# Fitting an antibody to a BLUF domain protein

The surface this antibody covers is built mostly from helices and loops, with many charged side chains around a hydrophobic patch. It belongs to the target, a BLUF domain protein from Sphaerotilaceae, and the binder is an Fv made of heavy and light variable domains. Nothing here has been measured: both the structures and the effects on binding are computed.

Target sequence: MLVRLVYASRARRDLSPHDLQDIVRRSREHNTVEGITGLLCHTDGVFIQVLEGSREAVNVRYKRIVADERHDQCTLIAYEEIGERRFAGWSMGQVNLHRLNPALLLKYGETQKLDPFRMTGRALTTLFEELVTAGAIECH

Starting binder: VH: QVQLQQPGAELVKPGASVRLSCKASGYNFIGHRIYWVRQRPGQGLQSIGGIFPFDGYANFNERFKTKATLTVDKSSSIAYLQLNSLTSEDSAVYYCTREDHGWFNSYLPYWGQGTLVTVSA VL: DIQMTQTTSSLSASLGDRVTISCRASQDDEYSLNWYQQKPDGTVKLLIYYAKKLFSGVSSRFSGSGSGTDYSLTIKNLEQEDIATYFCQQSFLSKKTFGGGTKLEIK

Numbering runs sequentially along each chain. Binder residues are marked heavy or light, and all others are the target's. Each design is built on the baseline, the best design so far, and compared with it.

## Heavy Y57F

Does the hydroxyl of heavy Tyr57 in CDR-H2 matter? Removing it is predicted to be harmless, with no real gain, so the baseline stays. Either ring lies against Arg25, which suggests that the ring supplies the contact.

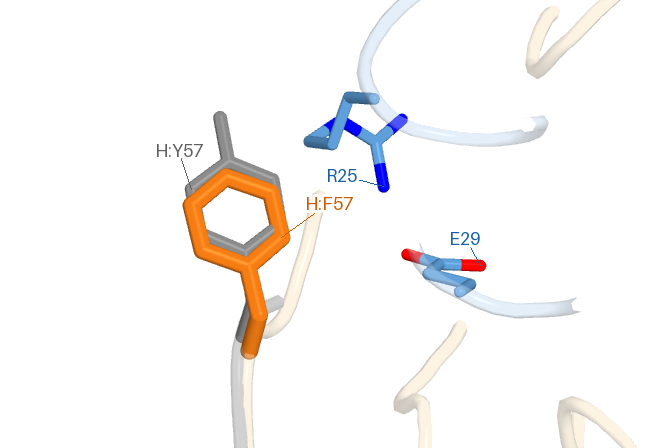
Heavy Y57F beside Arg25 and Glu29, with the old side chain gray, the new one orange and target residues blue. Throughout, dashed lines are the polar contacts of just the one model drawn; the text follows the consensus of the predictions, so the two can differ.

## Heavy G31Y and light E30S

What comes of adding a ring to CDR-H1 while removing a charge from CDR-L1? This design is predicted to bind more tightly and becomes the baseline. Heavy Tyr31 rests on Val33, which glycine only grazed. Light Ser30 gives up a salt bridge to Arg12 but keeps the backbone hydrogen bond to Arg70. The new packing may outweigh the lost bridge, though neither replacement is tested alone.

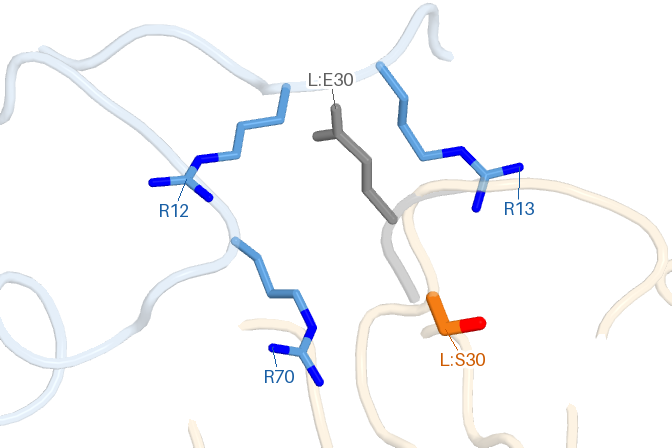
Light E30S with Arg12, Arg13 and Arg70.

## Heavy R33K and Y57F, light F92L and S94F

How do two conservative heavy replacements fare alongside moving a CDR-L3 phenylalanine? The design is predicted to bind much more weakly and is dropped. Heavy Lys33 keeps the salt bridge to Glu29, but light Leu92 loses the ring's contact with Asp19. Light Phe94 trades hydrogen bonds to Asp22 for packing among Asp22, Arg25, Arg26 and Glu29, charged neighbors that may suit a nonpolar ring poorly.

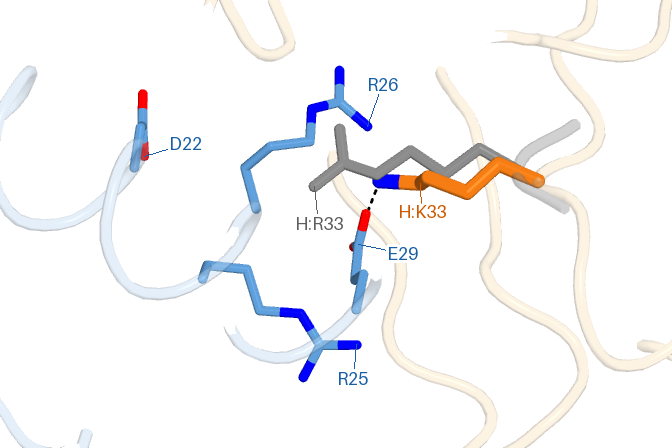
Heavy R33K among Asp22, Arg25, Arg26 and Glu29.

## Heavy Y31R and S106T

Would arginine in CDR-H1 and threonine in CDR-H3 serve better? The pair is predicted to be harmful, and the baseline stands. Heavy Arg31 still touches Val33 and adds a salt bridge to Glu34, while heavy Thr106, like serine, only brushes Arg26. Elsewhere, heavy Gly102 loses its backbone hydrogen bond to His30. The contacts give no clear cause, but a new salt bridge is no guarantee of progress.

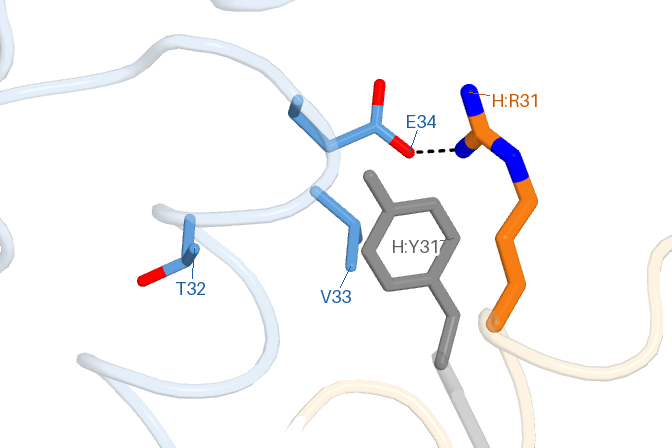
Heavy Y31R near Thr32, Val33 and Glu34.

## Heavy F54N and light S94D

What if CDR-H2 loses a ring and CDR-L3 gains an acid? Tighter binding is predicted, and both replacements enter the baseline. Light Asp94 exchanges serine's hydrogen bonds to Asp22 for salt bridges to Arg25 and Arg26, which plausibly offset the like charge of Asp22. Heavy Asn54 meets Val33 where phenylalanine met Thr32. Heavy Ile30 and heavy Tyr31 also gain contacts with Val33, although heavy Asp55 loses its bridge to Arg25.

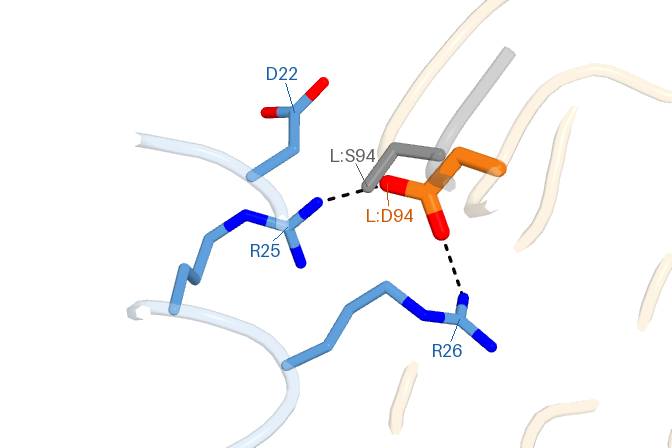
Light S94D with Asp22, Arg25 and Arg26.

## Heavy I30V, Y57F and E99D, light Y31H

Do four modest replacements add up to a modest effect? They are predicted to be very harmful and are discarded. No reliable pose emerges, so only the old contacts can guide us. Shorter side chains might weaken the packing of heavy Ile30 on Val33 or the salt bridge from heavy Glu99 to Arg26. Light Tyr31 had been lying against Arg12 and Glu69, where histidine would offer a smaller ring.

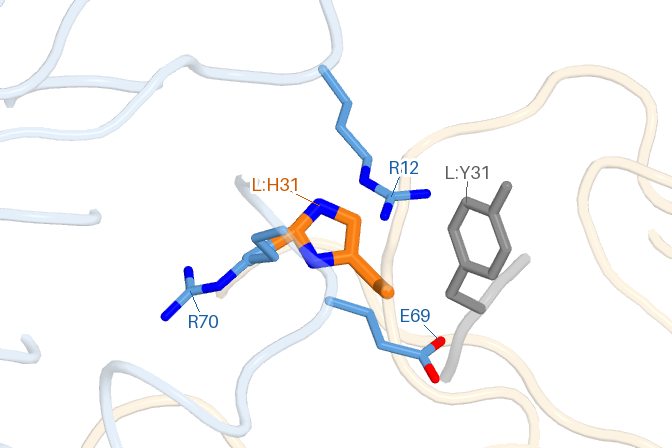
Light Y31H with Arg12, Glu69 and Arg70.

## Heavy Y35L and light F92G

Can the binder spare an aromatic ring from each chain? Far weaker binding is predicted, so the baseline keeps both. The model cannot place this design with confidence. Heavy Tyr35 only grazed Arg26, whereas light Phe92 covered Arg13, Asp19 and Arg70, a surface glycine cannot supply. That is the more visible loss, though heavy Tyr35 could also support the antibody's own structure.

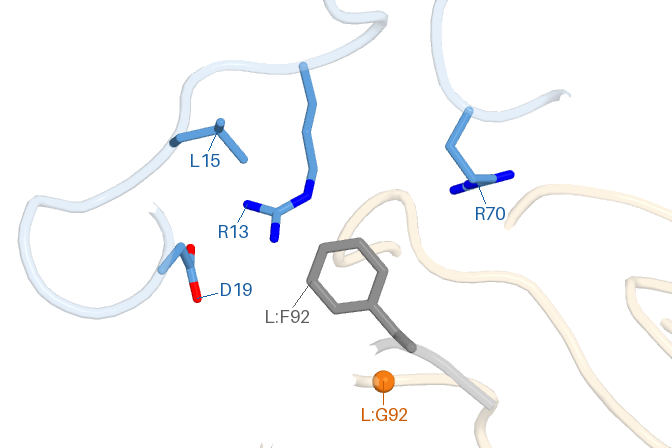
Light F92G with Arg13, Leu15, Asp19 and Arg70.

## Heavy N54R and G102A

What about arginine in CDR-H2 and an extra methyl in CDR-H3? This design is predicted to bind much more weakly and is set aside. Heavy Arg54 touches Thr32 instead of Val33, and both the packing of heavy Ile30 and the hydrogen bond of heavy Tyr31 to Val33 disappear. Heavy Ala102 merely skims Arg64. The long, charged arginine may unsettle the contacts around Val33.

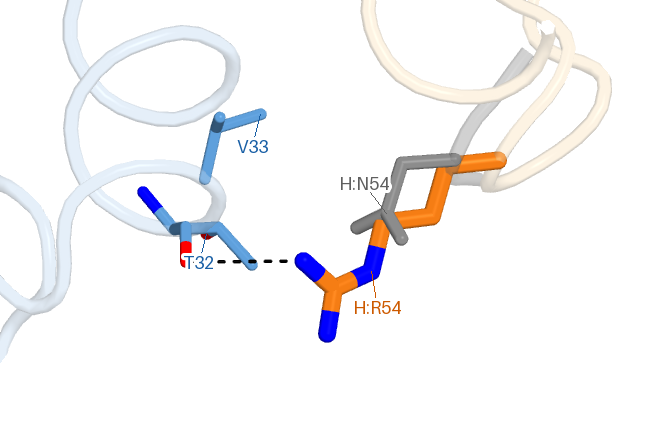
Heavy N54R beside Thr32 and Val33.

## Heavy Y35P and light Y31L

Can proline in CDR-H1 and leucine in CDR-L1 stand in for tyrosines? The combination is predicted to be harmful and is not kept. Light Leu31 retains Glu69 but loses Arg12. Heavy Pro35 loses a faint contact with Arg26, and nearby heavy Arg33 lets go of Arg26 and His30. Proline may distort the local backbone, and leucine lacks a flat face for arginine to lie on.

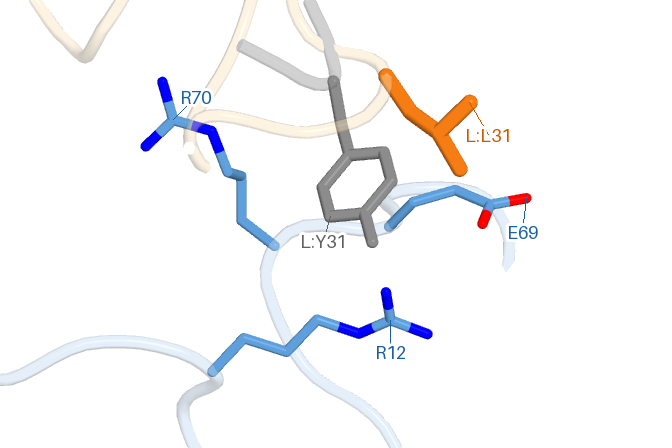
Light Y31L with Arg12, Glu69 and Arg70.

## Heavy Y57F and N105A, light D29L and L93V

What happens when four loop residues become smaller or less polar? The design is predicted to bind far more weakly, and the baseline holds. Its pose is too uncertain to read. Previously, light Asp29 formed a salt bridge with Arg13, which leucine cannot make. Heavy Asn105 contacted Asp68, and light Leu93 lay across Asp19, Ile23 and Arg26. Trimming either could add to the cost.

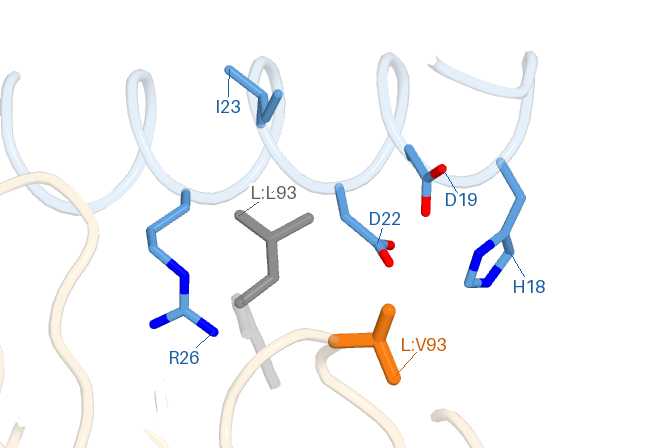
Light L93V with Asp19, Asp22, Ile23 and Arg26.

## Heavy R33Y

How does tyrosine compare with arginine at this CDR-H1 position? It is predicted to be helpful and joins the baseline. Heavy Arg33 had a salt bridge to Glu29 and a hydrogen bond to His30, but put positive charge near Arg25 and Arg26. Heavy Tyr33 hydrogen-bonds to Arg25 and Glu29 and lies against Arg26 and Glu29. This lone replacement earns the credit, probably by removing repulsion while preserving polar contact.

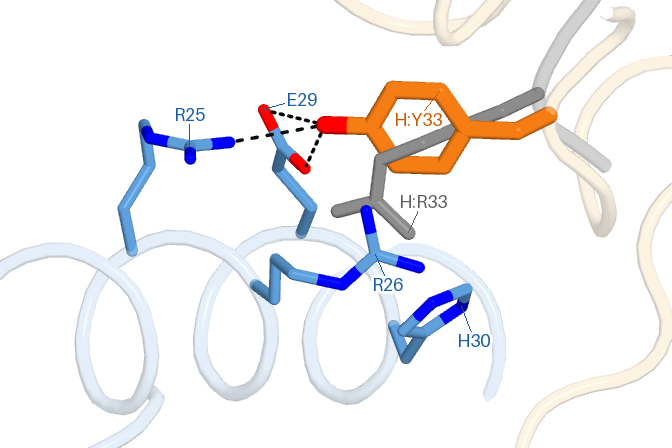
Heavy R33Y among Arg25, Arg26, Glu29 and His30.

## Heavy N54K and F104L

Will lysine in CDR-H2 and leucine in CDR-H3 do as well? Together they are predicted to be very harmful, and neither is kept. Heavy Leu104 still meets Ile23, Asp68 and Arg70, but loses the ring's contacts with Leu15, Phe47 and His71, probably underfilling the hydrophobic patch. Heavy Lys54 leaves Val33 and hardly reaches Thr32. As with arginine here, heavy Ile30 and heavy Tyr31 lose contacts with Val33.

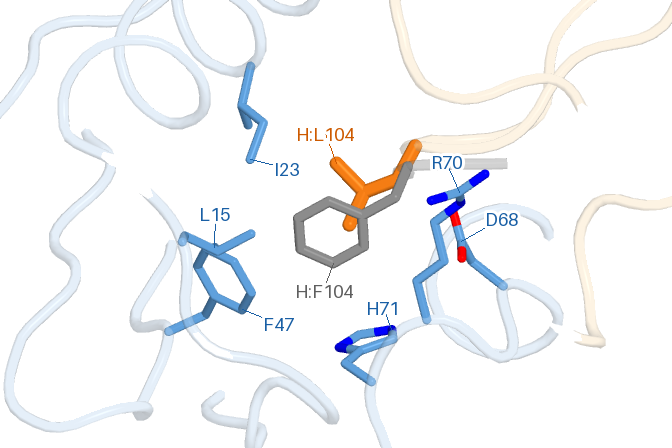
Heavy F104L with Leu15, Ile23, Phe47 and His71.

## Heavy Y31G, H32Y, D100E and L108F

What follows from moving a tyrosine along CDR-H1 and enlarging two CDR-H3 residues? This design is predicted to bind more tightly and becomes the baseline. Heavy Glu100 forms a salt bridge with Arg64, where the shorter aspartate had no stable contact. Heavy Gly31 gives up Val33 and Glu34 but makes a backbone hydrogen bond to His30. Heavy Tyr32 only brushes Arg64, and heavy Phe108 makes no lasting contact. The acid's longer reach is a plausible explanation, though it is not isolated.

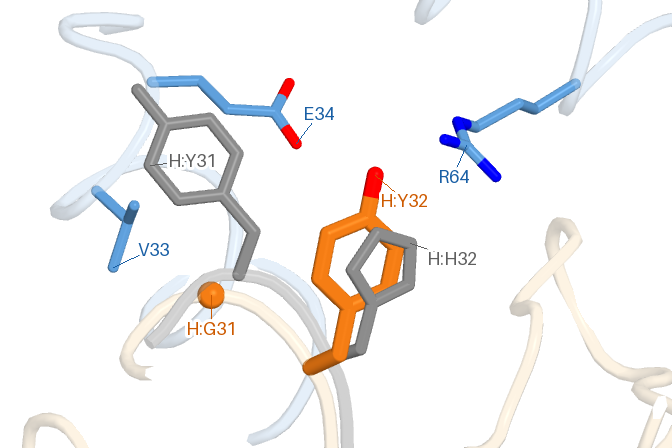
Heavy Y31G and H32Y with Val33, Glu34 and Arg64.

## Heavy E99Y

Can tyrosine take the place of this CDR-H3 glutamate? Much weaker binding is predicted, so glutamate stays. The new design has no dependable pose, but tyrosine cannot reproduce the salt bridge from heavy Glu99 to Arg26. Lost charge pairing, added bulk or both may be responsible.

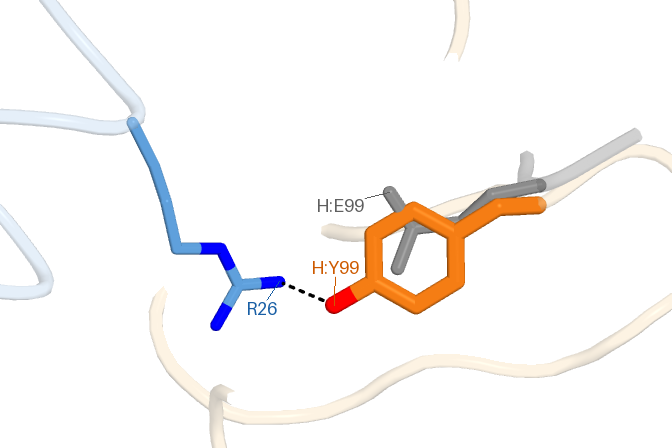
Heavy E99Y with Arg26.

## Heavy G102L

Is leucine any different from glycine in the middle of CDR-H3? It is predicted to be harmless but no better, leaving the baseline unchanged. Heavy Leu102 rests on Arg64, Ala67 and Asp68, while heavy His101 loses Arg64, so gain and loss may cancel. This tolerance for bulk also points toward heavy Arg54, rather than heavy Ala102, as the trouble in their earlier pairing.

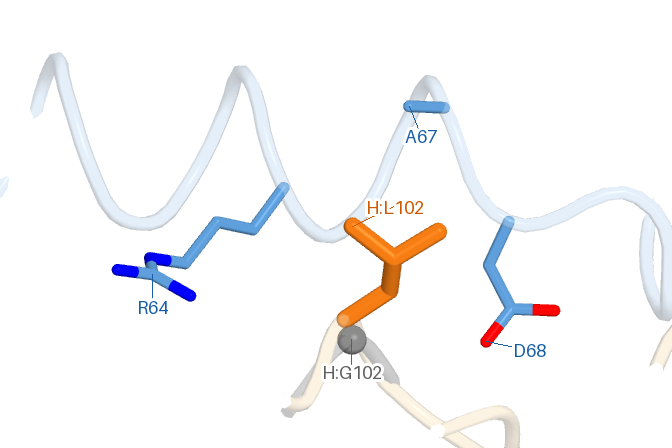
Heavy G102L with Arg64, Ala67 and Asp68.

## The resulting design

The best design is predicted to bind far more tightly than the start, with a confidently modelled interface. It carries heavy H32Y, R33Y, F54N, D100E and L108F, plus light E30S and S94D. Heavy position 31 is glycine again.

Final binder: VH: QVQLQQPGAELVKPGASVRLSCKASGYNFIGYYIYWVRQRPGQGLQSIGGIFPNDGYANFNERFKTKATLTVDKSSSIAYLQLNSLTSEDSAVYYCTREEHGWFNSYFPYWGQGTLVTVSA VL: DIQMTQTTSSLSASLGDRVTISCRASQDDSYSLNWYQQKPDGTVKLLIYYAKKLFSGVSSRFSGSGSGTDYSLTIKNLEQEDIATYFCQQSFLDKKTFGGGTKLEIK

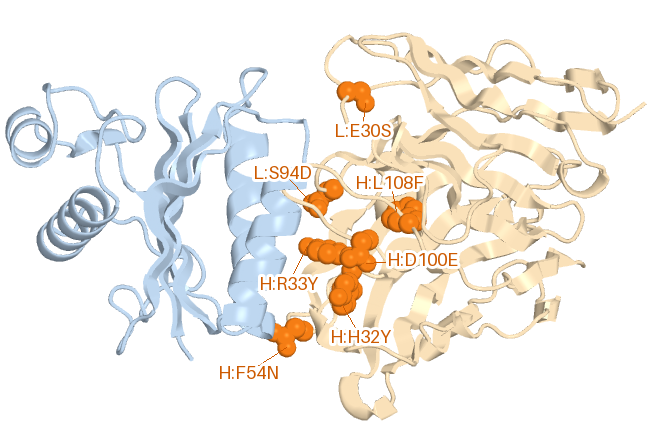
The whole final complex, with the target pale blue, the binder pale orange and side chains that differ from the start as orange spheres.

## What this target wants

The predictions favor an aromatic center. Heavy Trp103, never varied here, and heavy Phe104 cover Ile23 and its hydrophobic neighbors, and they join heavy Asn105 in making backbone hydrogen bonds to Asp68. Light Tyr31, Phe92 and Leu93 extend the packing toward Arg12, Arg70 and Asp19.

Around that center, they favor acids facing arginines: heavy Glu99 at Arg26, heavy Glu100 at Arg64, light Asp94 at Arg25 and Arg26, and light Asp29 near Arg13. Neutral, hydrogen-bonding tyrosine suits heavy position 33, and compact asparagine at heavy 54 sits with heavy Ile30 against Val33. Heavy 57 accepts either tested ring, and heavy 102 accepts leucine.

The predictions argue against positive charge at heavy 33 and against losing the acid at heavy 99. Less certainly, since these replacements came in groups, they discourage long basic side chains at heavy 54, removing the ring at heavy 35, and shrinking the rings at heavy 104, light 31 or light 92.